# Sequential Redesign of a Nanobody Interface on Bacterial Acylphosphatase

The target was a bacterial acylphosphatase, possibly a single domain of a longer protein, and the binder was a nanobody; residues are numbered sequentially along each chain.

Target sequence: MPGTIARRYCFEGKVQGVGFRRVTESVATDFQVTGYVMNKSDGSVEVHAEGPIQEIDHFTARIQETFGAKITRITQELVDPCMFGQFQVTFESSRPEL

Starting binder sequence: QVQLVESGGGLVQAGGSLRLSCAASGYTLRDSGNGWYRQAPGKERELVAGIGFPKDKLYYADSVKGRFTISRDNAKNTVYLQMNSLKPEDTAVYYCAARLVYDFFRFYWGQGTQVTVSS

Co-folded model of the target and the binder:
Amino acid sequence: MPGTIARRYCFEGKVQGVGFRRVTESVATDFQVTGYVMNKSDGSVEVHAEGPIQEIDHFTARIQETFGAKITRITQELVDPCMFGQFQVTFESSRPEL
Amino acid sequence: QVQLVESGGGLVQAGGSLRLSCAASGYTLRDSGNGWYRQAPGKERELVAGIGFPKDKLYYADSVKGRFTISRDNAKNTVYLQMNSLKPEDTAVYYCAARLVYDFFRFYWGQGTQVTVSS
């Protein structure tokens, strides 16, 4: 069976100010995923999910089901897992400036 | 300066054992998530074993479960990968990597150490 992978998703649409981060954190407790969800300054929501691919797919499907047409575009990329020990809400202001 | 330096790689016969070490400097190991990754020629890098932070969740690739053990020694600021019952398919460059609590979005990599398992 494949081990842990990581994907980074960008959700666009009416996704800020609608409980997206809170729901995503809650939904993550139903799946074997770790990582984070955060609002971005461009109005999108970023989700980084680490876990078995099937768990990640089920997790993101549940998010899409919950928010429906509020989500207008989703992009994703494969990234290296970063050893998150839990799934958590985080904030763009905690990202170091380069 | 954050640095991760791997050691302990080499050539070993199938069925043998190796212990990789990753000496960390520039941060305190107990405040980080740590992992061992490997990349064989022509393949994508994969997570082999990890210790997540903050809840110290252990990860192992299915191909190494029961054979490899990740551990860390906070007093020595060192992460280990004990590799037992090695197989030719374990041949790869092994990388130590870390995510620090102080630098949530950055992931630091070592330079890698070659492990070659001959049949």

The structures and the outcomes below were all computed; no binding was measured.

1. The first variant combined two replacements in the binder's CDR3, Phe105Leu and Phe107Arg. It was predicted to weaken binding, and the starting design was retained. Phe105 had packed broadly on the target's Tyr36, Met38, Thr90, Ser94, Arg95 and Pro96, while Phe107 had packed on Cys82 and Met83. The new contacts could not be modelled reliably. A charged arginine was probably a poor substitute for an aromatic ring beside Met83, although the pair leaves each share unresolved.

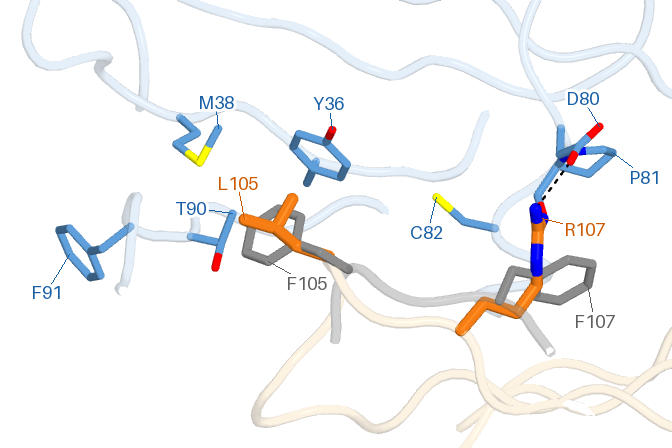
Close-up of Phe105Leu and Phe107Arg, with the old side chains in gray, the new ones in orange and target residues, including Tyr36, Met38, Pro81 and Cys82, in blue. These views use one predicted model apiece and draw its polar contacts as dashes; the text goes by what most predictions agree on, which may be fewer bonds.

2. The second variant carried Phe104Leu and Phe105Gln, neighbors in CDR3. The pair was computed to be unfavorable, and the starting design remained the best design so far. Phe104 had packed on the target's Tyr36, Phe84, Gln88 and Thr90, next to the wide patch covered by Phe105. No dependable placement was obtained for either new side chain. The loss of two aromatic rings at once probably reduced the nonpolar contact here.

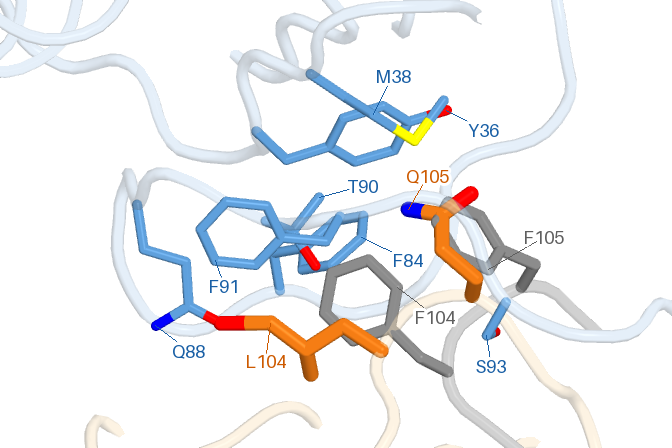
Close-up of Phe104Leu and Phe105Gln beside the target's Tyr36, Met38, Phe84, Gln88 and Thr90.

3. Tyr59Phe in CDR2 and Arg99Ile in CDR3 were introduced together. This variant was expected to hurt binding, and it was not carried forward. The Tyr59 side chain had hydrogen bonded to the target's Thr34 and to the backbone of Phe84, and had packed on Thr4 and Met83. Arg99 had hydrogen bonded to the backbone of Cys82 and packed on Cys82 and Phe84. The likely cause is that neither new side chain can form a hydrogen bond.

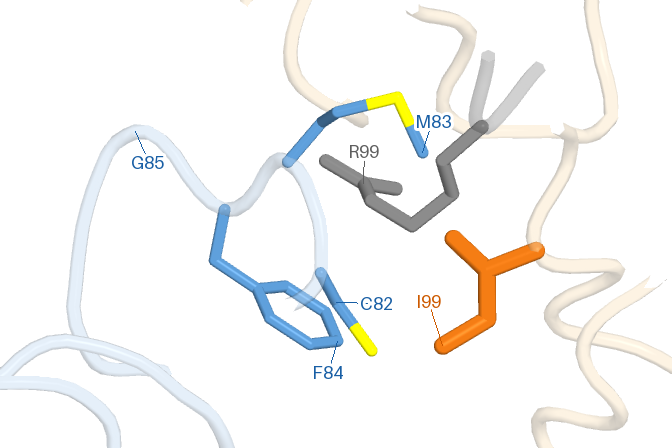
Close-up of Arg99Ile with the target's Cys82, Met83, Phe84 and Gly85.

4. Gly52Val in CDR2 was paired with Phe105Ile in CDR3. Binding was predicted to weaken, so the best design so far did not change. Gly52 had made only slight contact with the target's Met83, Phe84 and Gly85, whereas Phe105 had covered the patch from Tyr36 to Pro96. The variant's own contacts were uncertain. Isoleucine, being smaller and not aromatic, may have covered that patch less well, but the effect of Val52 cannot be separated out.

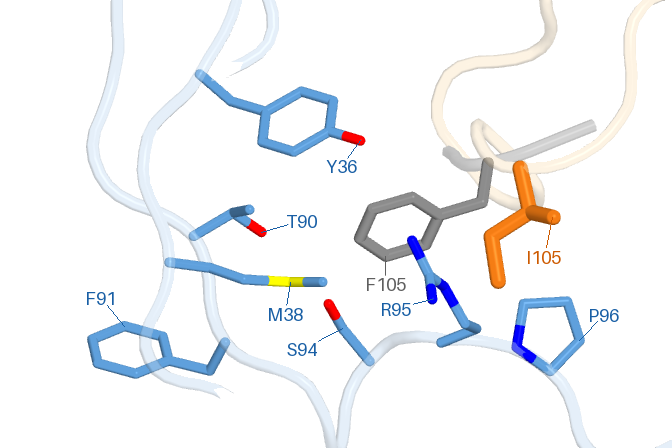
Close-up of Phe105Ile, with the variant laid onto the earlier design's pose, near the target's Tyr36, Met38, Thr90, Arg95 and Pro96.

5. The next variant joined Gly33Thr in CDR1 to Phe104Ile in CDR3. It was computed to be unfavorable and was set aside. Gly33 had lain at the edge of the interface, with marginal contact to the target's Met83, while Phe104 had packed on Tyr36, Phe84, Gln88 and Thr90. Where the new side chains settled was unclear. Threonine may have added unwelcome bulk at the glycine, but the contacts do not show which replacement was responsible.

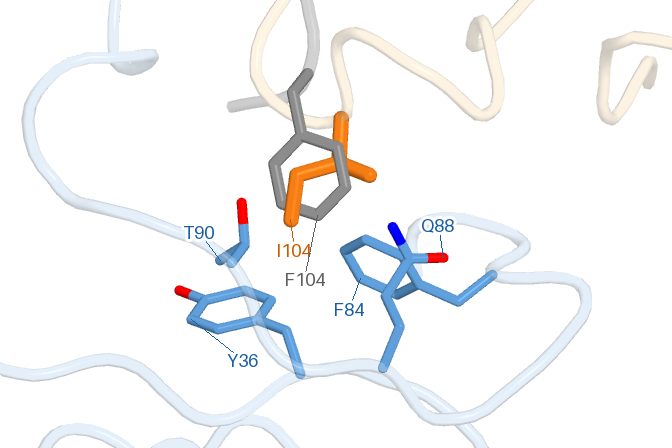
Close-up of Phe104Ile with the target's Tyr36, Phe84, Gln88 and Thr90.

6. Two CDR2 replacements followed, Gly52Arg and Pro54Phe. Together they were predicted to diminish binding, and the starting design still stood. Gly52 had touched the target's Met83, Phe84 and Gly85 only lightly, and Pro54 had packed on Gln86. The modelled contacts of the variant were not trustworthy. Both new side chains are much larger than the old, and that added bulk was perhaps too much for a closely approached part of the surface.

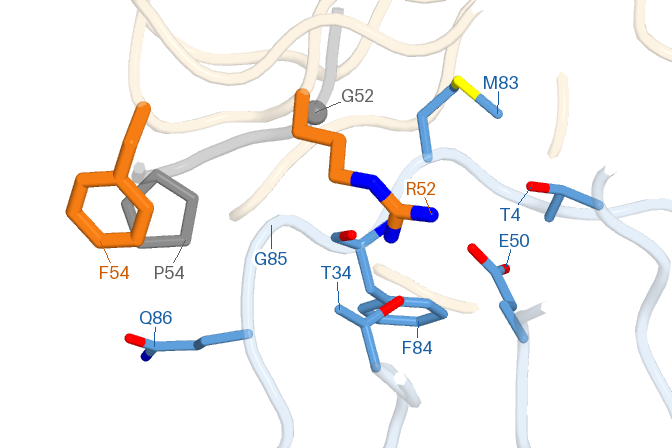
Close-up of Gly52Arg and Pro54Phe, with the variant laid onto the earlier design's pose, near the target's Met83, Phe84, Gly85 and Gln86.

7. Asp103Ile and Phe105Ile, both in CDR3, made up the seventh variant. It was expected to hurt, and the best design so far was kept. Asp103 had made only a fleeting contact with the target's Pro96, so far more of the original packing had come from Phe105. No reliable new contacts were available for comparison. Loss of the aromatic ring is the more plausible reason, though Asp103Ile was not tested alone.

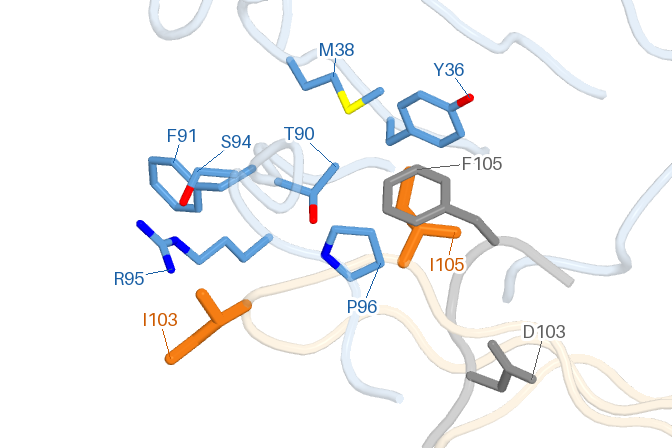
Close-up of Asp103Ile and Phe105Ile near the target's Tyr36, Met38, Thr90, Arg95 and Pro96.

8. The eighth variant contained Phe104Tyr and Arg106Lys in CDR3. Binding was predicted to weaken, and neither replacement was retained. Phe104 had packed on the target's Tyr36, Phe84, Gln88 and Thr90, and Arg106 had packed on Pro96. The altered contacts could not be assigned with assurance. Lysine preserved the positive charge, so the hydroxyl that tyrosine added beside Phe84 may have been the less welcome change, but this remains an inference.

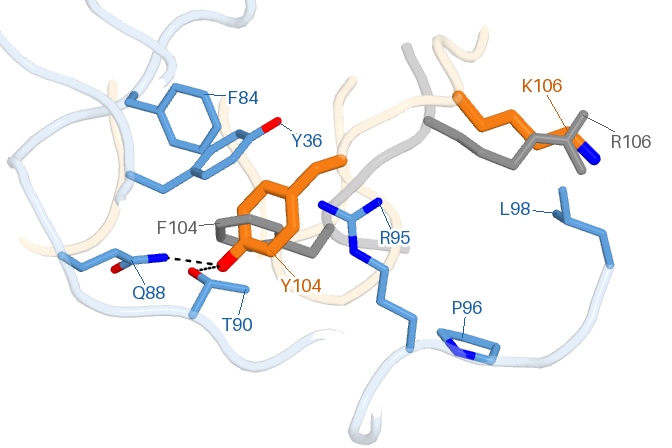
Close-up of Phe104Tyr and Arg106Lys with the target's Tyr36, Phe84, Gln88, Thr90 and Pro96.

9. Gly52Thr in CDR2 was combined with Phe104Ile in CDR3. The pair was predicted to strengthen binding and became the best design so far. Thr52 now packed on the target's Met83, Phe84 and Gly85, which glycine had hardly reached. Ile104 still packed on Tyr36, Phe84 and Thr90 but gave up Gln88, and the binder's Asp103 gained packing on Pro96. The added side chain at position 52 probably supplied useful contact, although its share was not isolated from that of Ile104.

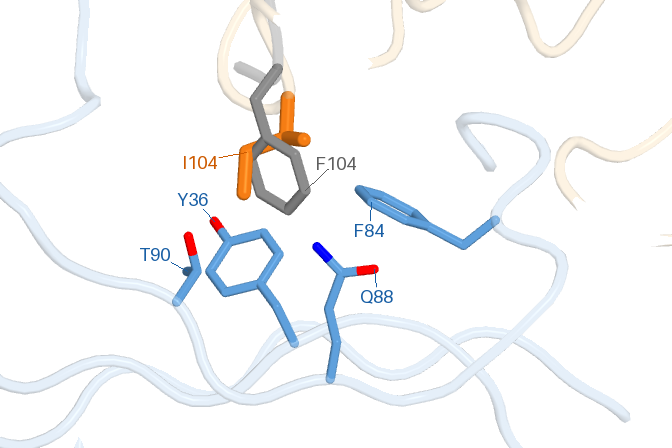
Close-up of Phe104Ile with the target's Tyr36, Phe84, Gln88 and Thr90.

10. Starting from that design, Phe53Tyr in CDR2 and Phe105Trp in CDR3 were introduced. The variant was predicted to diminish binding greatly and was not carried forward. Phe53 had paired with the target's Met83 and Gly85 through backbone hydrogen bonds, which a side-chain change need not break. Phe105 had packed on Met38, Thr90, Ser94 and Arg95. The new arrangement was unresolved; the larger tryptophan may simply have been too big for this patch.

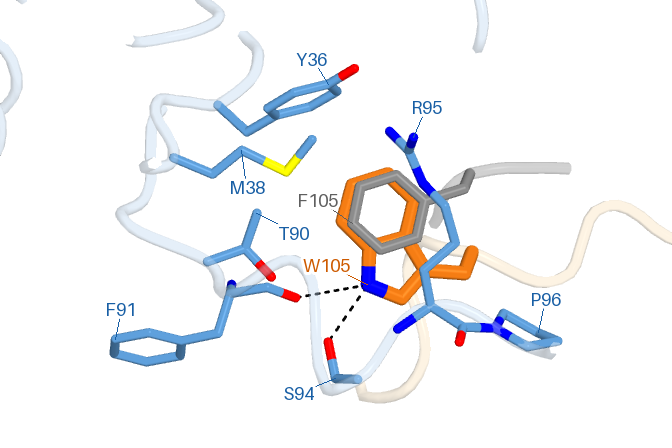
Close-up of Phe105Trp near the target's Tyr36, Met38, Thr90, Ser94 and Arg95.

11. Ile104Leu and Phe105Tyr were then tried together in CDR3. They were computed to be strongly unfavorable, and the design with Thr52 and Ile104 was retained. Ile104 had packed on the target's Tyr36, Phe84 and Thr90, and Phe105 on Met38, Thr90, Ser94 and Arg95. No secure contacts emerged for the variant. Tyrosine's added polar group may have suited the Phe105 patch poorly, but the size of the loss is not explained by the contacts.

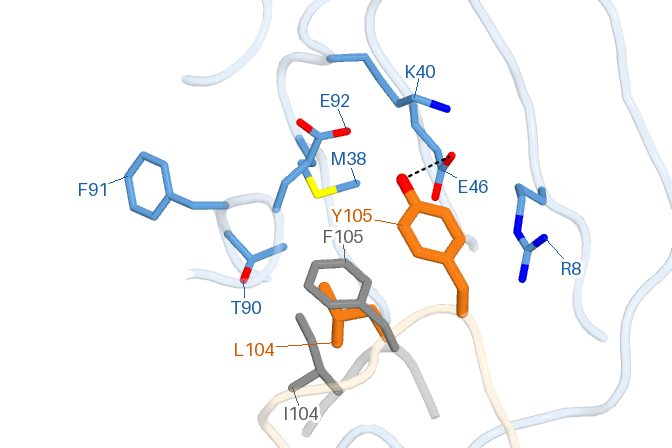
Close-up of Ile104Leu and Phe105Tyr with the target's Arg8, Met38, Lys40, Glu46 and Thr90.

12. In CDR2, Pro54Ser was paired with Tyr59Gln. Binding was predicted to weaken sharply, leaving the best design so far as it was. Pro54 had packed on the target's Gly85 and Gln86, while in this design Tyr59 had only grazed Met1 and Thr4. The replacement side chains had no settled position. Serine, smaller and more polar than proline, probably offered less packing; Tyr59's slight contacts say little about its part in so large a loss.

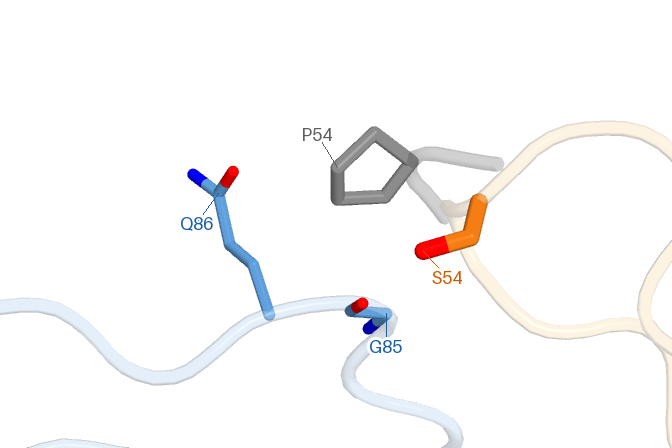
Close-up of Pro54Ser, with the variant laid onto the earlier design's pose, beside the target's Gly85 and Gln86.

13. Gly35Ile in CDR1 and Arg99Tyr in CDR3 formed the next variant. It was expected to hurt badly, and the earlier design was kept. Gly35 had met the target's Met83 only at the margin. Arg99 had hydrogen bonded through its side chain to the backbone of Cys82 and Met83, and had packed on Cys82 and Phe84. The variant's contacts were indistinct. Tyrosine has fewer hydrogen-bonding groups than arginine, which may account for part of the loss.

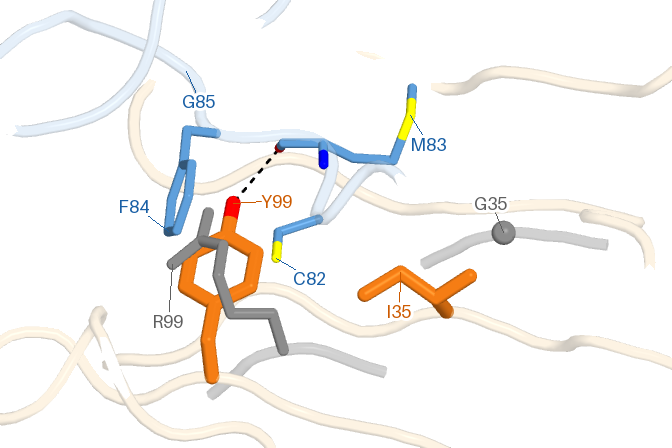
Close-up of Gly35Ile and Arg99Tyr with the target's Cys82, Met83, Phe84 and Gly85.

14. Ile51Leu in CDR2 accompanied Phe105Met in CDR3. This variant was predicted to weaken binding by a wide margin and was dropped. Ile51 had made minimal contact with the target's Met83, and leucine is a close match in size and polarity. Phe105 had packed on Met38, Thr90, Ser94 and Arg95. The new contacts could not be read with confidence, but the loss of the aromatic ring offers the more likely explanation.

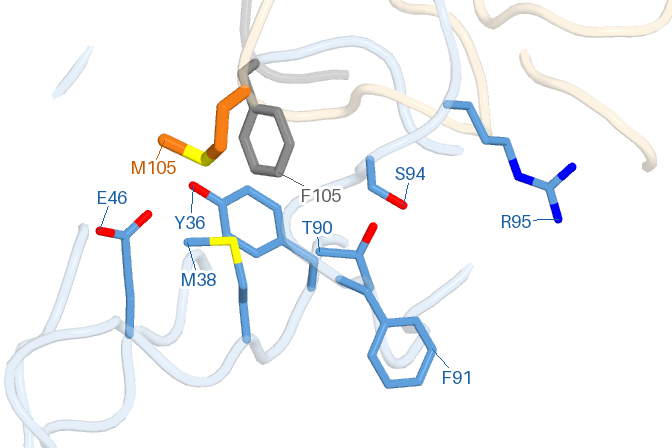
Close-up of Phe105Met near the target's Tyr36, Met38, Thr90, Ser94 and Arg95.

15. Lys57Phe in CDR2 was joined to Phe105His in CDR3. The variant was predicted to boost binding greatly and became the best design so far. The binder shifted on the target. Lys57 had made no lasting contact, whereas Phe57 packed on Thr4, Gln32 and Pro52. His105 packed on Ser94, hydrogen bonded through its side chain to that residue's backbone, and formed a backbone pairing with Glu97. Leu58 gained a backbone pairing with Thr4, while the framework contacts of Tyr37 with Pro81 and Arg45 with Asp80 were lost. Exchanging a charged side chain for a nonpolar one at position 57 probably helped, but the pair and the shift prevent firm credit.

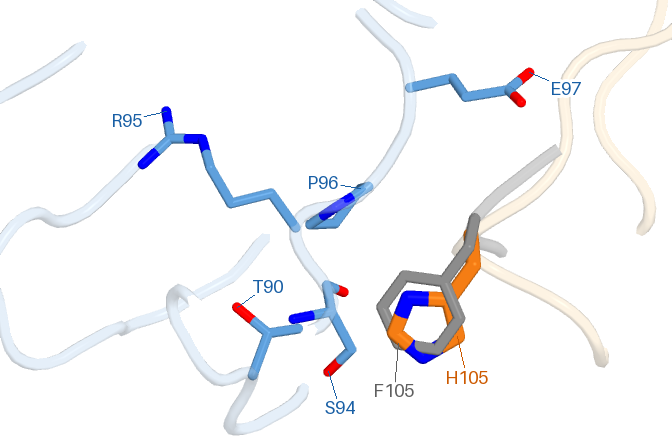
Close-up of Phe105His, with the old binder laid onto the new pose, near the target's Thr90, Ser94, Arg95, Pro96 and Glu97.

16. Asn34Ser in CDR1 and Phe57Leu in CDR2 were added to that design. The variant was predicted to strengthen binding and was carried forward. Ser34 kept the same marginal contact with the target's Met83 as Asn34. Leu57 exchanged Thr4 and Pro52 for Thr34, Glu50 and Gly51 while keeping Gln32. Thr52 recovered packing on Phe84, and the Lys55 side chain hydrogen bonded to the backbone of Ala28, though Val101 lost a backbone hydrogen bond to Gln86. The smaller nonpolar leucine may have fitted better than phenylalanine, but Ser34 was not tested separately.

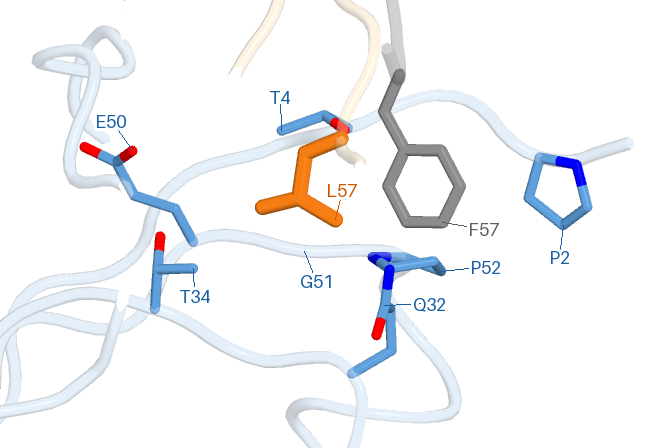
Close-up of Phe57Leu with the target's Thr4, Gln32, Thr34, Glu50, Gly51 and Pro52.

17. Leu58Val in CDR2 was combined with Arg99Asp in CDR3. The pair was computed to be unfavorable, and the preceding design was retained. Val58 kept one backbone hydrogen bond to the target's Thr4 but lost the two-way backbone pairing. Arg99 had hydrogen bonded to the backbone of Cys82 and Glu97 and packed on Met83 and Phe84; Asp99 kept only the Phe84 packing and bonded to the backbone of Gly85 instead. The shorter, acidic side chain probably could not replace arginine's contacts.

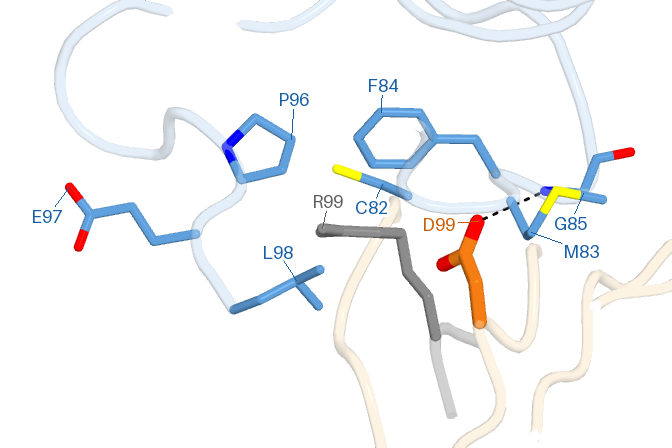
Close-up of Arg99Asp with the target's Cys82, Met83, Phe84, Gly85 and Glu97.

The overall best was the sixteenth variant, predicted to bind far more strongly than the starting design. It differed from that design by Asn34Ser, Gly52Thr, Lys57Leu, Phe104Ile and Phe105His.

Final binder sequence: QVQLVESGGGLVQAGGSLRLSCAASGYTLRDSGSGWYRQAPGKERELVAGITFPKDLLYYADSVKGRFTISRDNAKNTVYLQMNSLKPEDTAVYYCAARLVYDIHRFYWGQGTQVTVSS

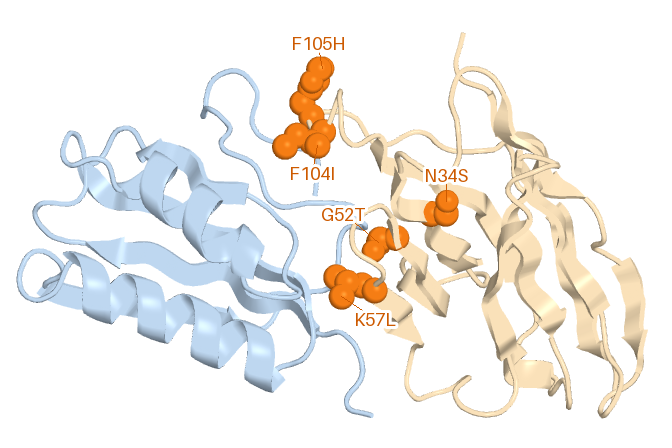
The whole final complex, with the target in pale blue, the binder in pale orange and the side chains that differ from the start as orange spheres.

For this target, the predictions favored a CDR2 with compact and mostly nonpolar side chains: Thr52 against Met83 and Phe84, Pro54 against Gly85 and Gln86, and Leu57 against Gln32, Thr34, Glu50 and Gly51. Lys55 was the useful exception, hydrogen bonding to the backbone of Ala28, Phe31 and Val33, though it was never varied. Position 99 favored arginine, which bonded to the backbone of Cys82 and Glu97; isoleucine, tyrosine and aspartate all accompanied losses. At position 104, isoleucine appeared in one favorable and one unfavorable pair, so its partner mattered, while leucine and tyrosine appeared only in unfavorable ones. At position 105, histidine alone accompanied a gain, and only alongside a new residue 57 and a shifted pose; in the final model its listed contact was through the backbone, so the value of its side chain remains uncertain. The predictions advise against bulky replacements at Gly33 and Gly35, arginine at positions 52 and 107, and loss of Tyr59 or Pro54. Since every variant carried two replacements, these are leads for single-replacement tests, not settled rules.